Client: The target is an IPExxxVDY family protein from Fulvivirga: MKKTRLIIDHEYEFDLLGVIASVKSYKLAWAINKKLDIRLVKQEDFILEMRNNGKANFINYLFDPETSYFHLFKNKSIEGENTHLVPELNHFDYIVKIDRHSQSFAKEEILKELKEVPWIEYIAAIEVEKLKSKDNFLT

The starting nanobody, numbered sequentially along its chain, is: QVQLVESGGGLVQAGGSLRLSCAASGISISRYILAWYRQDPGKQRALVARITRKGTTSYDDSVKGRFTISRDNAKNTVHLQMNSLKPEDTAVYYCNAGRLLTPEEYWGQGTQVTVSS

Here is the predicted structure of the unmutated complex.
Amino acid sequence: MKKTRLIIDHEYEFDLLGVIASVKSYKLAWAINKKLDIRLVKQEDFILEMRNNGKANFINYLFDPETSYFHLFKNKSIEGENTHLVPELNHFDYIVKIDRHSQSFAKEEILKELKEVPWIEYIAAIEVEKLKSKDNFLT
Amino acid sequence: QVQLVESGGGLVQAGGSLRLSCAASGISISRYILAWYRQDPGKQRALVARITRKGTTSYDDSVKGRFTISRDNAKNTVHLQMNSLKPEDTAVYYCNAGRLLTPEEYWGQGTQVTVSS
Repeated sequence: MKKTRLIIDHEYEFDLLGVIASVKSYKLAWAINKKLDIRLVKQEDFILEMRNNGKANFINYLFDPETSYFHLFKNKSIEGENTHLVPELNHFDYIVKIDRHSQSFAKEEILKELKEVPWIEYIAAIEVEKLKSKDNFLT
Repeated sequence: QVQLVESGGGLVQAGGSLRLSCAASGISISRYILAWYRQDPGKQRALVARITRKGTTSYDDSVKGRFTISRDNAKNTVHLQMNSLKPEDTAVYYCNAGRLLTPEEYWGQGTQVTVSS
């Protein structure tokens, strides 16, 4: 009998939200911090290495209380190649990435809370498994 | 110091009602997701009902339509109205306050609910 072992790709252990907001990233981070009572802190840029060996930099905020994480990314690059973190959804200004952890309903509750932020014009859950660009978030 | 103190438990006959209360001190519950859990002997605590900061509720299937969770941010209390009680509802009930994305969580000491047939 031939033993074949399926190599399981990375599981996408995160949820994504798309955000339309015209304010600067620091203002959005402040409003999210106030609304959710968390502490997003600006990090070094998120660097995407593309197939053409080009690089693109994205604004990156993180809240990481050790059992979960919450990233706020600007969707459009700020340095390097002129691109988007999620190119197929380039109408979103920001991308939120949330740890898919044992706290059930976190995504839905965060979505409900953030809909009340005045500077957020639109927010929606993104179906990660159907994104062409989903591997951009694995590093 | 944060404290959650449950009250309102006791002995009740099947078909009866109880109202559990949880009074919080040392926190403002307006910042928290509030829940009631139950614990059976030898088992882990199980979620019974949850209410978000905005008042959205969810319930274990076994209690839907019989139990109602509510919050009173002004009085810093959370309640569980338990109607149409069954012997299967017998357990220790715990109040819980938690926050999204963090391990910050508080528990009450528990209150016994006993439903006789």

All structures and changes in binding here are computed, not measured.

The first candidate is R to Y at position 53 in CDR2, where the arginine hydrogen-bonds to the backbone of target K35. What does that do to binding?

Consultant: Predicted binding becomes weaker, so the starting design remains the reference. The mutant cannot be placed reliably on the target, which leaves the cause unclear, though a rigid ring may lack arginine's reach.

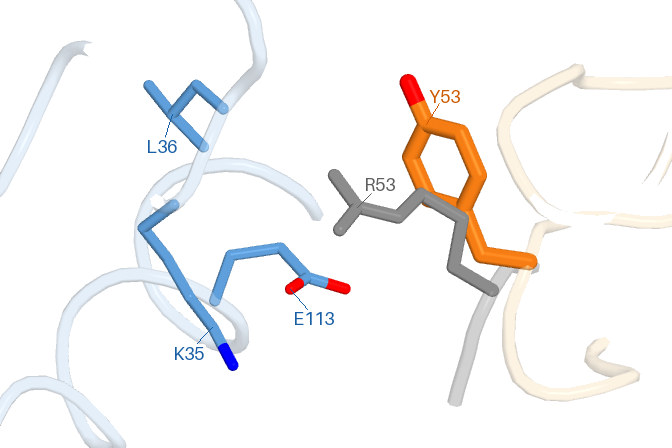
R to Y at position 53 near target K35, L36 and E113, with the old side chain gray, the new one orange and target residues blue. These views use one predicted model apiece and draw its polar contacts as dashes; the text follows the consensus of the predictions, so the two can differ.

Client: The binder's K54 forms a salt bridge with target E116 and lies near target K35. If we made K to L at position 54, would binding suffer?

Consultant: No, it is predicted to improve greatly, and this becomes the reference. Leucine rests against target K112 and E113. The binder's T56 gains a hydrogen bond to K112, while its T102 loses one to target Q103. Relieving repulsion with K35 and covering the helix's side chains probably outweigh the lost salt bridge.

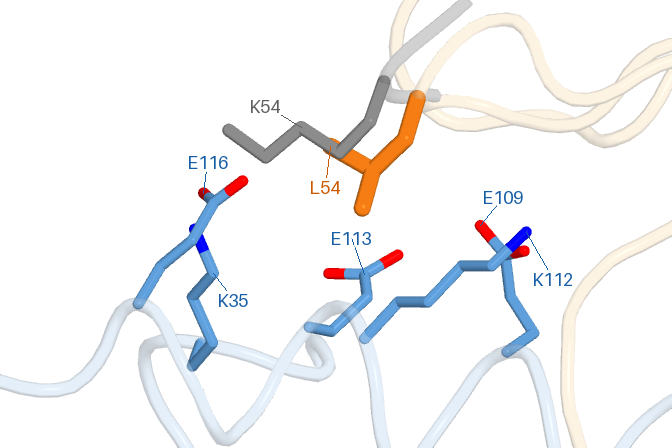
K to L at position 54, with target K35, K112, E113 and E116.

Client: Assess whether T to D at position 56, together with G to E at position 98 in CDR3, damages binding. The threonine has that bond to K112; the glycine has no steady contact.

Consultant: It doesn't; modelled binding improves, and both mutations join the reference. D56 forms a salt bridge with target K112, despite the like charge of target E109 nearby, and E98 lies against target F105. Either could explain the gain, which comes even as binder L101 and T102 leave target F63.

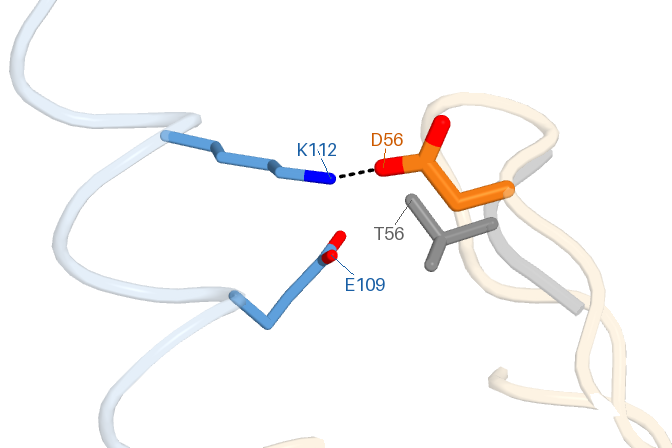
T to D at position 56, with target E109 and K112.

Client: What follows from E to N at position 98, where the glutamate now touches target F105?

Consultant: Predicted binding weakens, so E98 stays. Asparagine hydrogen-bonds to target Q103, and CDR3 regains contact with target F63 and P65, but position 98 no longer touches F105. The shorter side chain probably cannot reach the ring.

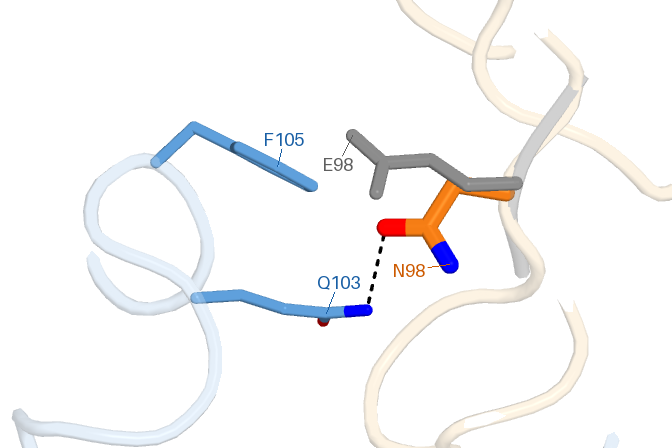
E to N at position 98, with target Q103 and F105.

Client: In CDR1, I33 also touches target F105. Would binding suffer with I to T at position 33?

Consultant: Yes, it is expected to, and we keep isoleucine. Threonine still meets F105, and binder T102 recovers its backbone bond to target Q103. A smaller, more polar side chain is probably a poorer partner for the aromatic ring.

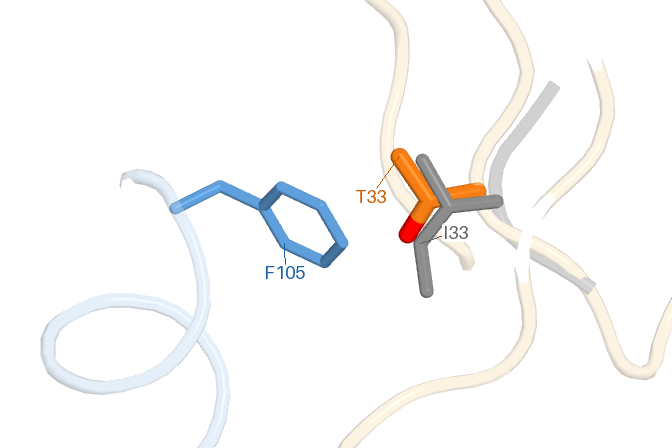
I to T at position 33, with target F105.

Client: Assess whether R to M at position 50 in CDR2 damages binding. This arginine also leans on target F105.

Consultant: It does; computed binding suffers, and R50 stays. Methionine keeps the F105 contact, so the contacts don't explain the drop. One possibility is that arginine's flat, charged tip offers a cation–π attraction that methionine cannot.

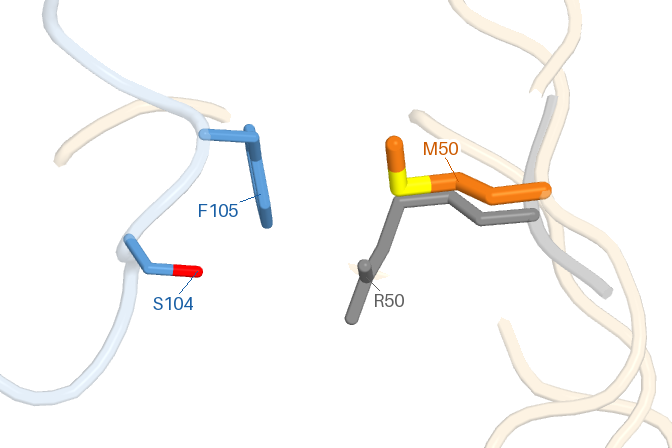
R to M at position 50, with target S104 and F105.

Client: What is the consequence of S to N at position 58 with E to L at position 98? The CDR2 serine has no steady contact, and the glutamate touches target F105.

Consultant: Binding becomes weaker in the prediction, and neither is kept. N58 makes no lasting contact either. L98 meets target Q103 and F105, while binder L100 loses target I110. CDR3 may sit less well, although the two mutations cannot be separated.

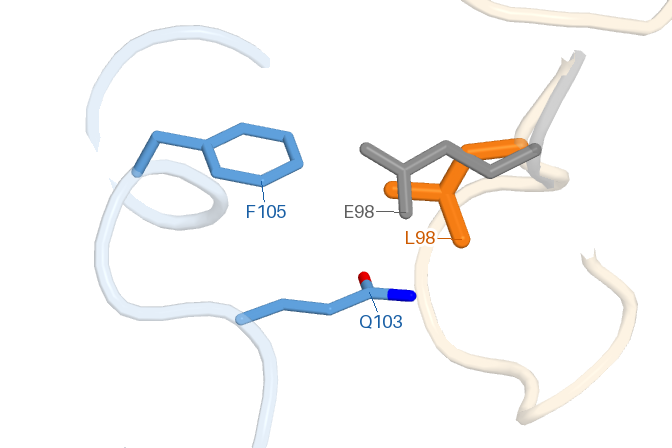
E to L at position 98, with target Q103 and F105.

Client: Take R to S at position 50 with R to Y at position 99. R50 touches target F105. R99, in CDR3, forms a salt bridge with target D37, hydrogen-bonds to its backbone, and uses its own backbone to bond with target Q103. Would binding suffer?

Consultant: Yes, severely, according to the prediction, so the reference stands. No dependable binding arrangement emerges. Disturbing the F105 and D37 contacts together may be too much, but this pair can't apportion the blame.

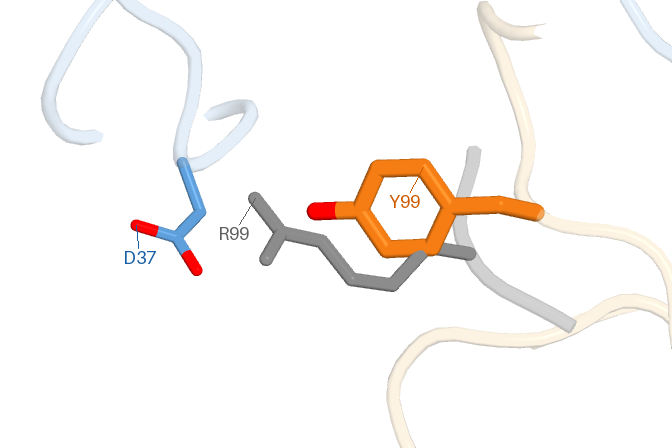
R to Y at position 99, with target D37.

Client: Assess whether T to F at position 52 in CDR2 damages binding. The threonine touches target E109 and hydrogen-bonds to it.

Consultant: It doesn't; predicted binding improves, making this the reference. Phenylalanine gives up the hydrogen bond but spans target E109 and F105. Burying more of F105 with a second aromatic ring probably more than compensates.

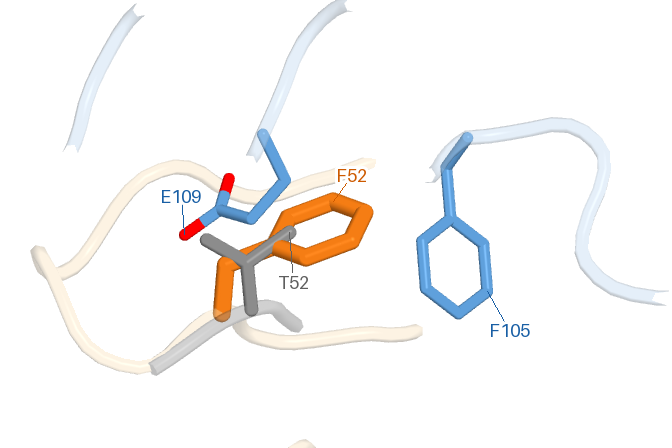
T to F at position 52, with target F105 and E109.

Client: In CDR3, L100 nestles among target F105, A106, E109 and I110. What does L to Q at position 100 do?

Consultant: Modelled binding becomes much weaker, and leucine stays. The complex is too uncertain to read new contacts from. That patch of helix is largely hydrophobic, so burying a polar amide there is probably costly.

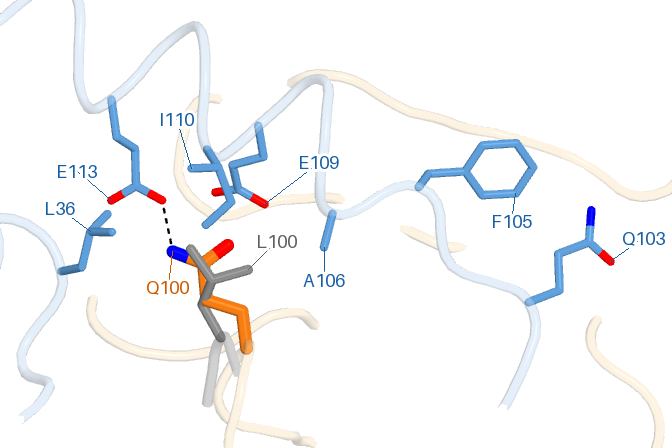
L to Q at position 100, with target F105, A106, E109 and I110.

Client: If we made R to Y at position 99 alone, replacing the arginine paired with target D37, would binding suffer?

Consultant: Yes, predicted binding falls, though less than when position 50 changed too, and R99 stays. Tyrosine touches and hydrogen-bonds to D37 and keeps the backbone bond to target Q103. However, the salt bridge and the bond to D37's backbone vanish, and binder L100 loses target F105 and I110. A neutral hydrogen bond seems a poor substitute for the charge pair.

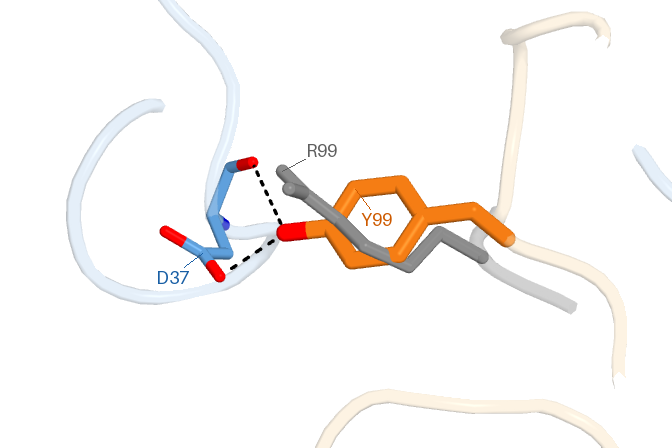
R to Y at position 99, with target D37.

Client: Assess whether L to G at position 54 with R to E at position 99 damages binding. The leucine covers target K112, E113 and E116; the arginine holds target D37.

Consultant: It does; computed binding suffers greatly, and both are dropped. G54 only grazes target E109, and E99 keeps just the backbone bond to target Q103. Stripping the helix contact and putting a negative charge near D37 could each contribute.

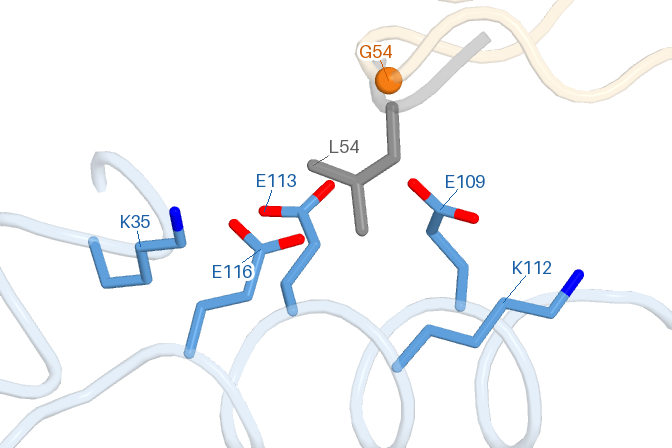
L to G at position 54, with target K112, E113 and E116.

Client: T102 in CDR3 only brushes target F63, P65 and Q103. What consequence does T to Y at position 102 have?

Consultant: Essentially none; predicted binding is about the same, so the reference keeps threonine. Tyrosine lies against F63 and hydrogen-bonds to the backbone of target D37. These contacts bring no clear gain, which suggests that this position contributes little.

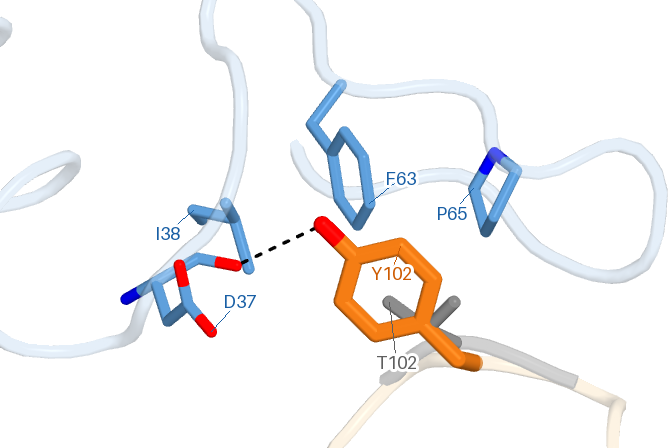
T to Y at position 102, with target D37, F63 and P65.

Client: Would binding suffer with F to K at position 52 and R to K at position 53? F52 touches target F105 and E109. R53 bonds to the backbone of target K35 and now forms a salt bridge with target E113.

Consultant: Yes, a large loss is predicted, and neither is adopted. K52 still touches F105 and E109. K53 keeps the E113 salt bridge and gains a backbone bond with E109, but lets go of K35. Losing the aromatic ring, the K35 bond or both may be responsible.

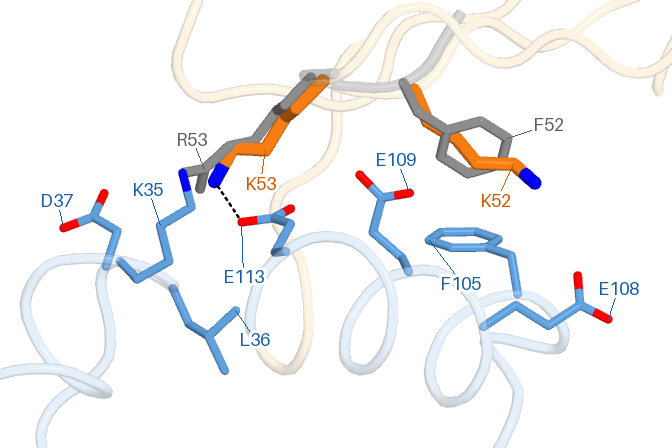
F to K at position 52 and R to K at position 53, with target K35, F105, E109 and E113.

Client: Assess whether R to H at position 99, the partner of target D37, damages binding.

Consultant: It does; binding is expected to suffer badly, so arginine remains. Histidine hydrogen-bonds to both the side chain and backbone of D37 but forms no salt bridge, and binder L101 loses its backbone bond to target Q103. Being shorter and mostly neutral, histidine probably supplies neither the reach nor the charge.

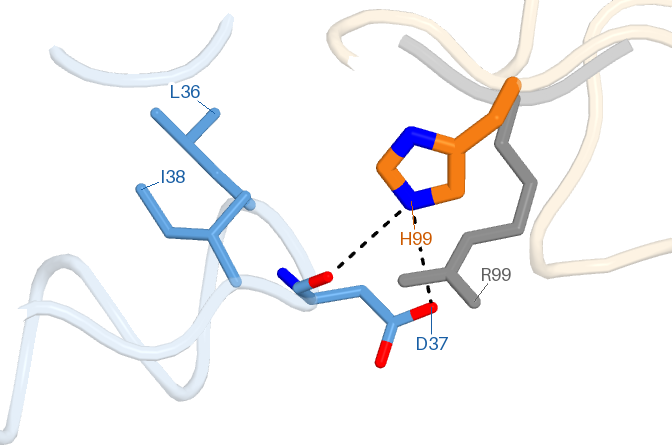
R to H at position 99, with target L36, D37 and I38.

Client: R31 in CDR1 also forms a salt bridge with target D37. What does R to Y at position 31 do?

Consultant: Predicted binding weakens, and R31 stays. Tyrosine merely rests against D37, and binder R99 loses its bond to that residue's backbone. The aspartate appears to prefer two positive partners.

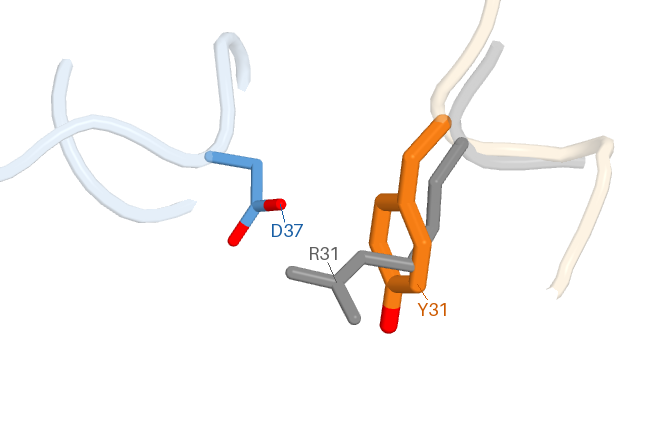
R to Y at position 31, with target D37.

Client: Which design is best overall?

Consultant: The one carrying F52, L54, D56 and E98. Its modelled interface is confident, and it is predicted to bind far better than the start: QVQLVESGGGLVQAGGSLRLSCAASGISISRYILAWYRQDPGKQRALVARIFRLGDTSYDDSVKGRFTISRDNAKNTVHLQMNSLKPEDTAVYYCNAERLLTPEEYWGQGTQVTVSS

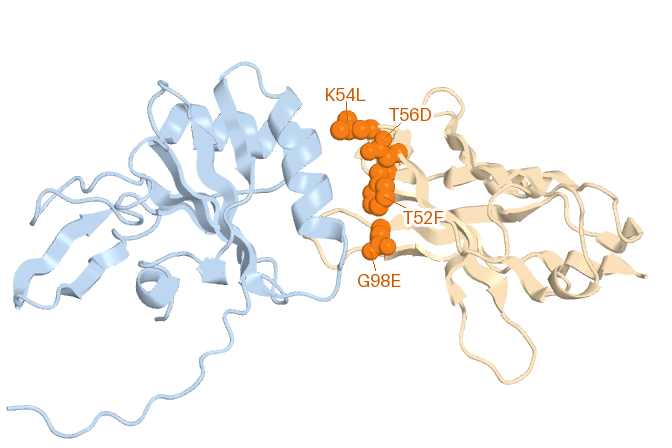
The final complex, with the target pale blue, the binder pale orange and side chains that differ from the start as orange spheres.

Client: What does this target want from a binder?

Consultant: The predictions favor surrounding target F105 with binder I33, R50, F52, E98 and L100. That means hydrophobic side chains at 33 and 100, an aromatic ring at 52, arginine at 50, and glutamate over asparagine at 98. Binder L101 adds contact with target I38, F70 and I110, though it is never varied.

They favor arginines at 31 and 99 for target D37, and another at 53 for target K35's backbone and E113. Along the target's helix, leucine beats lysine at 54, and aspartate at 56 pairs with K112, although its separate benefit is unknown. Position 102 accepts threonine or tyrosine.

They argue against polar replacements at 33 or 100, and against trading the arginines facing D37 for neutral or acidic residues, even when hydrogen bonds survive.